# Tuning an antibody Fv against a DUF1795 protein

The target is a DUF1795 domain-containing protein from Enterobacterales.

Target sequence: MSDVKYTLSEGTLTLPEAVQDRSMTILSLPKAGASLVLTRAWDVKPGDEEAYLKSQVAKIKRDMKKFTGGEAQDTQVGGRPAQEVALRFENHGVTVHEQLATTMLDDHLLVMAMSRTAPFDEDALALWESIKAGLEFTPGEGA

Starting Fv: VH: QVQLQESGPGLVKPSQTLSLTCSFSGFSISTPGIGSGWIRQPSGKGLEWLAYILSSGSTLYNPSLKSRLTISKDTSKNQVSLKITSVTAADTAVYFCARVKRGTIDYWGQGTLVTVSS VL: DIQMTQSTSSLSASVGDRVTITCRASQRIDSYLAWYQQKPGKAVKLLIYYASKLQSGVPSRFSGSGSGTDYTLTISSLQQEDFATYFCQQSYTYKTTFGQGTKLEIK

Structure prediction before any mutation:
Amino acid sequence: MSDVKYTLSEGTLTLPEAVQDRSMTILSLPKAGASLVLTRAWDVKPGDEEAYLKSQVAKIKRDMKKFTGGEAQDTQVGGRPAQEVALRFENHGVTVHEQLATTMLDDHLLVMAMSRTAPFDEDALALWESIKAGLEFTPGEGA
Amino acid sequence: QVQLQESGPGLVKPSQTLSLTCSFSGFSISTPGIGSGWIRQPSGKGLEWLAYILSSGSTLYNPSLKSRLTISKDTSKNQVSLKITSVTAADTAVYFCARVKRGTIDYWGQGTLVTVSS
Amino acid sequence: DIQMTQSTSSLSASVGDRVTITCRASQRIDSYLAWYQQKPGKAVKLLIYYASKLQSGVPSRFSGSGSGTDYTLTISSLQQEDFATYFCQQSYTYKTTFGQGTKLEIK
Repeated sequence: MSDVKYTLSEGTLTLPEAVQDRSMTILSLPKAGASLVLTRAWDVKPGDEEAYLKSQVAKIKRDMKKFTGGEAQDTQVGGRPAQEVALRFENHGVTVHEQLATTMLDDHLLVMAMSRTAPFDEDALALWESIKAGLEFTPGEGA
Repeated sequence: QVQLQESGPGLVKPSQTLSLTCSFSGFSISTPGIGSGWIRQPSGKGLEWLAYILSSGSTLYNPSLKSRLTISKDTSKNQVSLKITSVTAADTAVYFCARVKRGTIDYWGQGTLVTVSS
Repeated sequence: DIQMTQSTSSLSASVGDRVTITCRASQRIDSYLAWYQQKPGKAVKLLIYYASKLQSGVPSRFSGSGSGTDYTLTISSLQQEDFATYFCQQSYTYKTTFGQGTKLEIK
């Protein structure tokens, strides 16, 4: 048994094999009126992240009402090259304003979404930028 | 056809501010997903990244020079500018402007020499 | 900081030769590597991005390979116009860094 450690907010699991973390991290930012969701896409290779982002936006456009989406823009996440797009749509009768960013890591694409029911004003955009820029990645095994 | 052309002073005295401008043709600097930047090469030395301005509006500076650097864009003139304050002889270099897409430079200008000398 | 090393500063070859140029990163950059061609009096050209993807308009004799920390640029049949300096760039982080360059001299 080749034991590996997996760390979560409550502590560390010891597991009998390497795992792909397929969890979803959902954080509430009640003072900002926002939620922050992190997900992982394990089947995306370096160089394919733009196509992945386009496909995810297309799914939202297909599945949600009153969709509008901006153009994908280059940005940064934790000092890494990233792309983002601003979206607006209706989900279950509620207008959602969302910033969606993707950045390619060593073995998966990290997807970050910040959602609000109010539009992104200057303070919310500054918060979004601060969250993206402030991510400190854990050292990778292959470093 | 995409072209980038640097314009600069050629000669700058120590302690002054170096101002550089890049004029873009064949595309708009407002094009989504397209960023701009500046790279320099001192004589006989390697290339050094200075700054990017990304399509999101994010500005990124080389930490070793960041307090001296300002990058900006003027979409009405289709231009990107760089200022370097308090120059010294170490700032003597060929300066290149760049078009940037996800950290890769797909077009470079031809470069403009700036000499810092009394 | 991520250092990019091109161990060969110059190399000589004849028209028609197969040429390889190497680049090593001081840490894993996971294929976030580009190759550039610099000729005297001309603007620098992008050849390869994401380690192996050929830029539009670049001849198919150019190819890139490698992963992790070790990368190569290959010219399969050297042409007279390929006399130039070639350098690599990591874009793994926004603080991009470049190799020192390899000057290719054609006999």

The site centres on target residues E71 to E84, which form strands and their adjoining loops. Around them lie an acidic patch at D48, E49 and E50, further acidic side chains at D106 and E129, and nonpolar surface from P46, M104 and F137.

Binder residues carry a VH or VL label, and residues without one belong to the target. Numbering runs sequentially along each chain and follows no antibody scheme. All structures and binding changes here are computed predictions, with nothing measured in the lab. Each trial makes a swap in the incumbent, the best design so far, and is judged against it.

## 1. VH S55T

The short version for VH S55T: binding is predicted to be much worse. In CDR-H2, VH S55 packs against Q73 and hydrogen bonds to both Q73 and the backbone of D74. The threonine variant has no reliable modelled pose, so its contacts are unknown. Threonine keeps the hydroxyl, which suggests that its extra methyl group is hard to fit against the target strand.

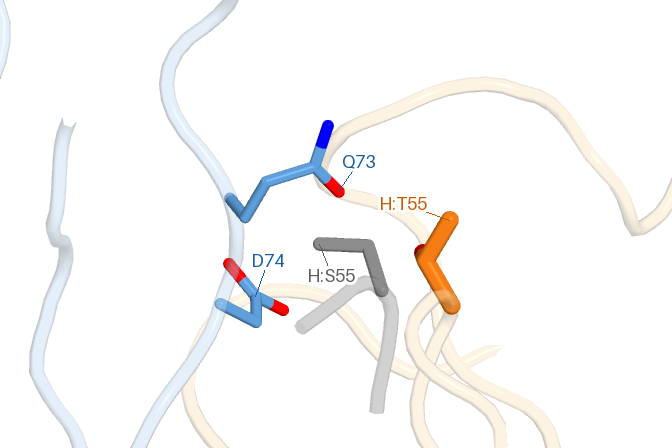
VH S55T near Q73 and D74, with the old side chain in gray, the new one in orange and target residues in blue. In every panel, a dashed line is a polar contact in that particular model; the text goes by what most predictions agree on, which may be fewer bonds.

## 2. VH S56H

VH S56H is worth a look because it is predicted to impair binding. VH S56, also in CDR-H2, pairs backbone to backbone with D74, hydrogen bonds to that backbone through its side chain, and rests against T75. With histidine, the Fv cannot be placed with confidence. A rigid ring may be too bulky this close to the strand.

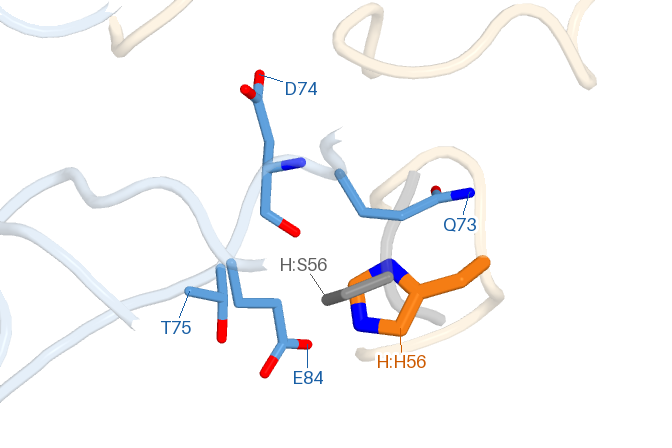
VH S56H with target residues Q73, D74, T75 and E84.

## 3. VH G35S

Following VH G35S, the complex shows improved predicted binding, and the variant becomes the incumbent. The glycine in CDR-H1 has no steady contact with the target, and the serine only grazes D74. So light a touch does not fully explain the gain. Serine may steady the loop, being less flexible than glycine, while offering a hydroxyl near the acidic side chain.

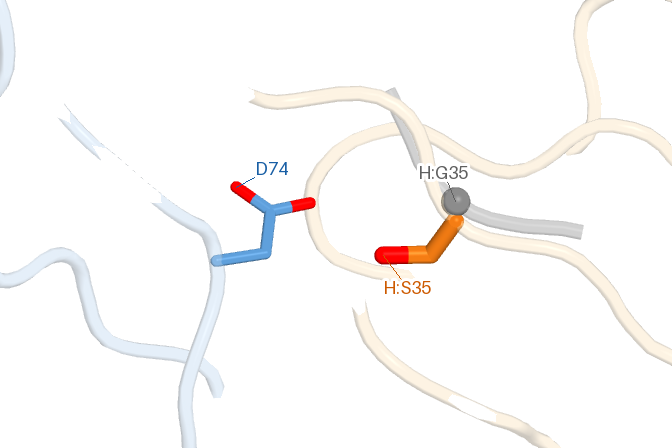
VH G35S beside target residue D74.

## 4. VH P32N

For the VH P32N variant, the predicted affinity holds steady. Proline at this CDR-H1 position lies against E71. Asparagine keeps that contact and adds packing and a hydrogen bond with Q73. The new bond may only repay the cost of taking an amide out of water and giving up proline's rigidity. The incumbent keeps its proline.

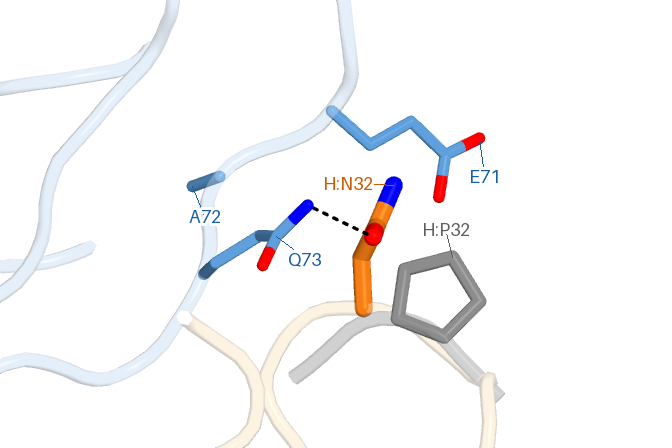
VH P32N with target residues E71, A72 and Q73.

## 5. VH S55L

The short version for VH S55L: predicted binding is far weaker. The leucine side chain cannot make the hydrogen bonds that serine offers to Q73 and the D74 backbone, and no dependable pose emerges. As with threonine, a larger group probably crowds a close, polar contact.

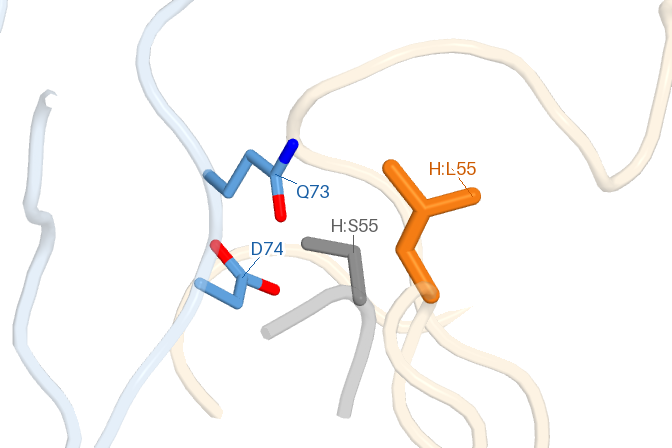
VH S55L next to target residues Q73 and D74.

## 6. VH L54K

VH L54K is notable because it is expected to impair binding severely. The CDR-H2 leucine sits against D74 and T75, while the lysine variant gives no trustworthy arrangement of the complex. A positive charge near D74 might seem attractive, but the result suggests that this position depends on compact nonpolar packing, where a charged group would be costly to bury.

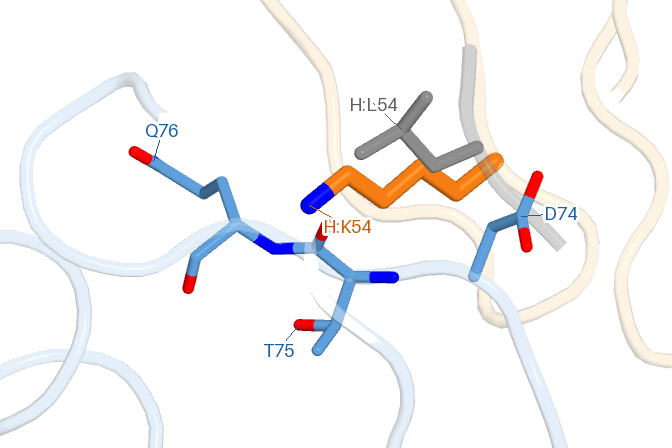
VH L54K laid onto the earlier design's pose, with target residues D74, T75 and Q76.

## 7. VH G33S

Following VH G33S, the complex shows essentially unchanged predicted binding, so the swap is not kept. The backbone of this CDR-H1 glycine hydrogen bonds to Q73, whereas serine bonds to the backbone of A72. Elsewhere, VH S55 loses its bond to Q73 and VL Y32 loses its packing against P46. The gain and losses appear to balance, which also hints that the Q73 bond alone does not explain why VH S55 is so sensitive.

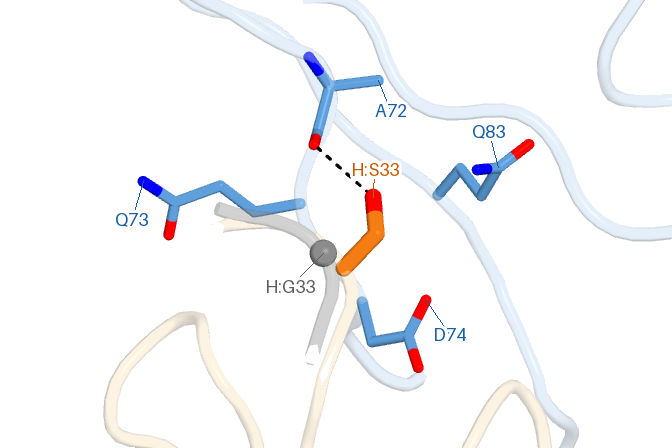
VH G33S with target residues A72, Q73, D74 and Q83.

## 8. VL Y94P

For the VL Y94P variant, the predicted affinity declines sharply. In the incumbent, this CDR-L3 tyrosine lies across Q76, R80 and P81, hydrogen bonds to the T75 backbone, and pairs its own backbone with that of G79. The proline variant cannot be reliably positioned. Proline lacks the aromatic ring, the hydroxyl and the backbone NH, so it could disrupt both the side-chain contacts and the shape of the loop.

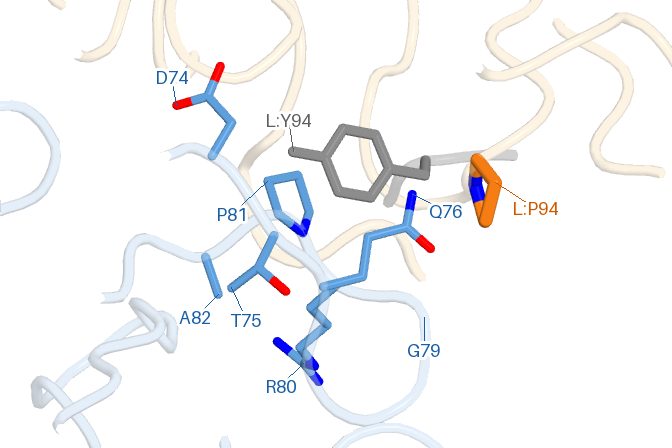
VL Y94P with target residues T75, Q76, G79, R80 and P81.

## 9. VL Y94H

The short version for VL Y94H: binding is expected to be worse. The modelled complex is too uncertain to show what histidine touches. Its ring is aromatic but smaller and more polar than tyrosine's, so it plausibly covers Q76, R80 and P81 less well and falls short of the T75 backbone.

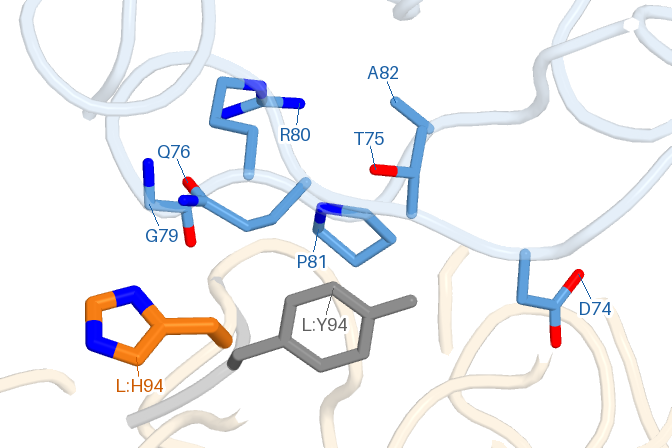
VL Y94H near target residues T75, Q76, R80 and P81.

## 10. VL Y92M

VL Y92M is worth a look because it leaves predicted binding about where it is. This CDR-L3 tyrosine packs against R80, bonds to it through the binder backbone, and hydrogen bonds to D106. Methionine merely brushes R80 and P81. The contacts do not explain the even result, though they suggest that the tyrosine contributes less than it appears to. The incumbent stands.

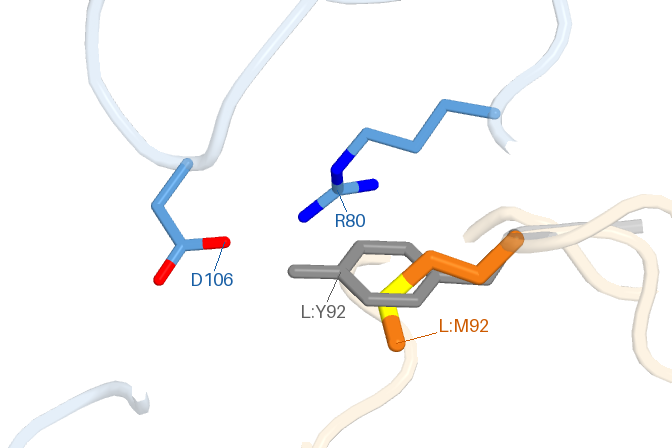
VL Y92M with target residues R80 and D106.

## 11. VH S56Y

Following VH S56Y, the complex shows greatly impaired predicted binding. Serine's close fit against T75 and the D74 backbone gives way to a model with no settled pose. Tyrosine is larger than histidine and is the more damaging swap, consistent with there being little room for a ring here.

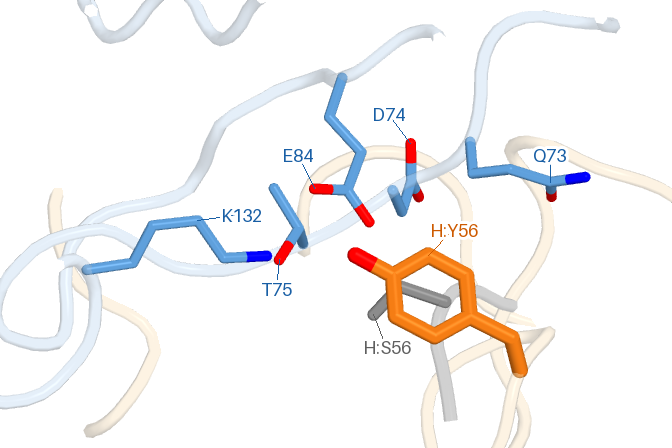
VH S56Y laid onto the earlier design's pose, with target residues Q73, D74, T75, E84 and K132.

## 12. VL Y94G

For the VL Y94G variant, the computed affinity falls steeply, and the binding geometry is unresolved. Glycine could in principle keep the backbone pairing with G79, but it has no side chain to cover Q76, R80 and P81 or to reach T75. Lost packing and a looser loop are both plausible causes.

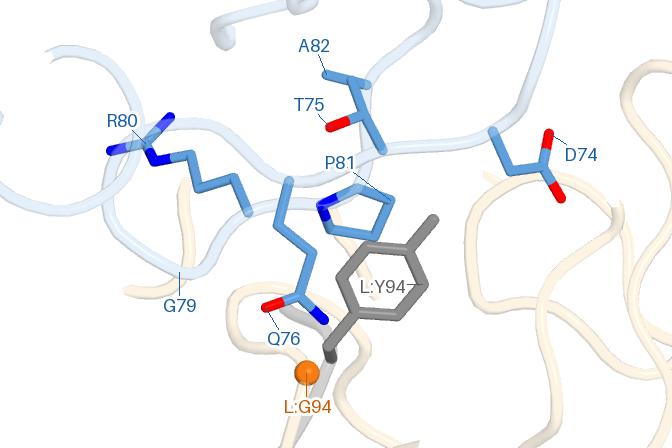
VL Y94G with target residues T75, Q76, G79, R80 and P81.

## 13. VL Y94W

The short version for VL Y94W: predicted binding is weaker. Tryptophan retains the packing against Q76, R80 and P81, the bond to the T75 backbone and the pairing with G79. It even adds a hydrogen bond to the R80 backbone, so the contacts do not account for the decline. The larger ring may fit only with some strain.

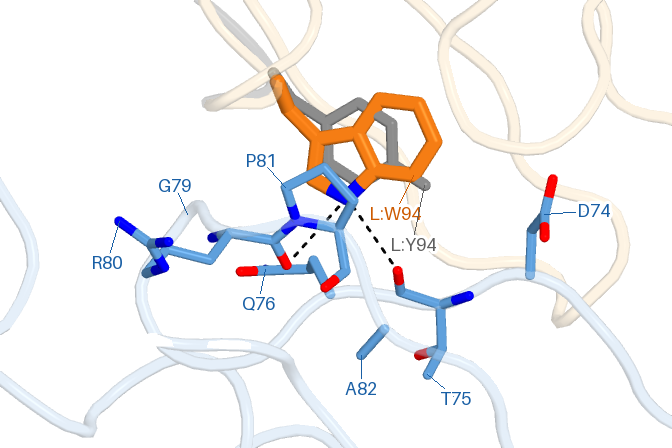
VL Y94W alongside target residues T75, Q76, G79, R80 and P81.

## 14. VH S55I

VH S55I is instructive because it is predicted to impair binding heavily. Isoleucine removes the hydroxyl that bonds to Q73 and the D74 backbone, and the variant yields no credible pose. Threonine, leucine and isoleucine are all branched and larger than serine, so limited space is the simplest explanation that fits them all.

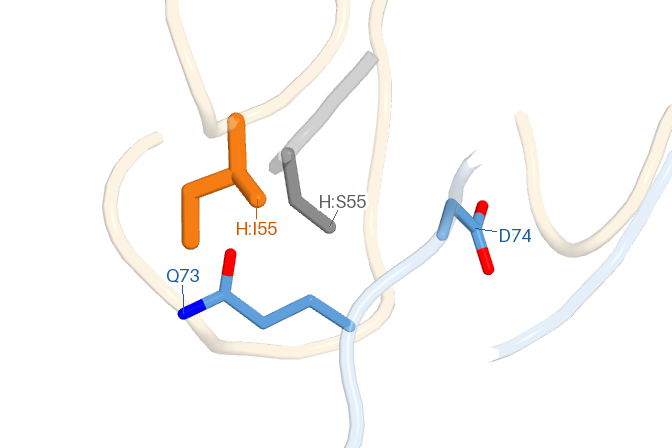
VH S55I beside target residues Q73 and D74.

## 15. VH L60Y

Following VH L60Y, the complex shows much weaker predicted binding. The CDR-H2 leucine leans on Q76, and with tyrosine the placement of the Fv becomes uncertain. VL Y94 also packs against Q76, so a long, rigid ring may overcrowd a spot where both chains meet the target.

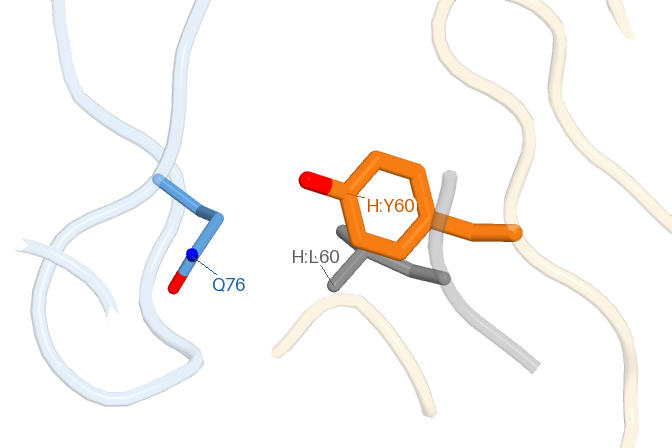
VH L60Y with target residue Q76.

## 16. VH S56N

For the VH S56N variant, the predicted affinity improves greatly, and the swap joins VH G35S in the incumbent. Asparagine preserves the backbone pairing with D74 and packs against both D74 and T75. In place of serine's side-chain bond to the D74 backbone, it hydrogen bonds to T75, E84 and E129.

The amide seems long enough to reach these polar partners without the bulk of a histidine or tyrosine ring, and its NH2 group is a good donor for carboxylates. Across the interface, VL R28 gains packing and a salt bridge with D106, which may contribute as well.

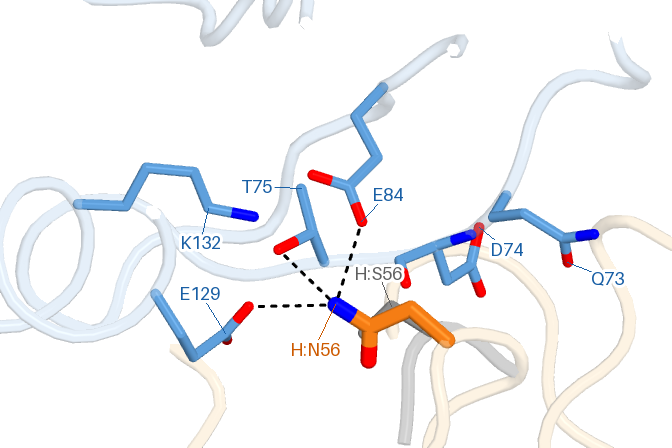
VH S56N with target residues D74, T75, E84 and E129.

## 17. VL T93W

The short version for VL T93W: binding is predicted to be better, and the swap is carried forward. Threonine at this CDR-L3 position makes only glancing contact with G79, R80 and P81. Tryptophan packs against G79 and R80 and extends to F137, while VH R102 picks up contact with P81. The broad indole probably helps by covering surface, including an aromatic side chain, that threonine is too short to reach.

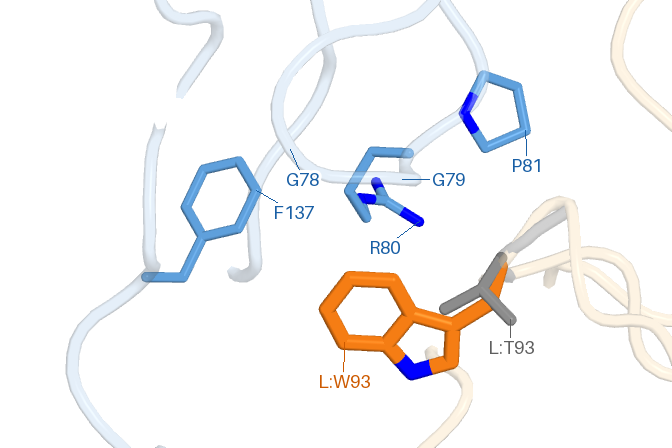
VL T93W with target residues G78, G79, R80, P81 and F137.

## The final design

The best design combines VH G35S, VH S56N and VL T93W. Its predicted binding is far better than that of the starting Fv, and its interface is modelled with confidence. In this complex, VH S35 hydrogen bonds to D74, and VH K101 joins VH R102 in forming salt bridges with E50.

Final Fv: VH: QVQLQESGPGLVKPSQTLSLTCSFSGFSISTPGISSGWIRQPSGKGLEWLAYILSNGSTLYNPSLKSRLTISKDTSKNQVSLKITSVTAADTAVYFCARVKRGTIDYWGQGTLVTVSS VL: DIQMTQSTSSLSASVGDRVTITCRASQRIDSYLAWYQQKPGKAVKLLIYYASKLQSGVPSRFSGSGSGTDYTLTISSLQQEDFATYFCQQSYWYKTTFGQGTKLEIK

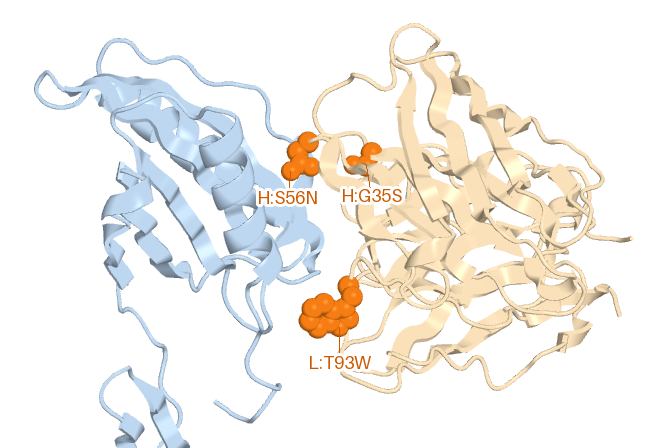
The whole final complex, with the target in pale blue, the binder in pale orange and the side chains that differ from the start as orange spheres.

## What this target wants from a binder

The predictions favor a CDR-H2 that fits closely along the target strand from Q73 to Q76. That means a small serine at VH 55, an asparagine at VH 56 to bond with T75, E84 and E129, and leucines for packing at VH 54 and VH 60. Nearby, serine is preferred over glycine at VH 35, facing D74.

In CDR-L3, they favor aromatic cover over G79 to P81, with tryptophan at VL 93 reaching F137 and tyrosine outperforming every alternative tried at VL 94. Basic side chains at VH 101, VH 102 and VL 28 meet the acidic E50 and D106 in the model, although no trial tests them directly. VH 32, VH 33 and VL 92 each tolerate the swap tried there without benefiting.

The predictions argue against larger, branched side chains at VH 55, rings at VH 56, lysine at VH 54, tyrosine at VH 60 and replacement of VL Y94, even by another aromatic residue.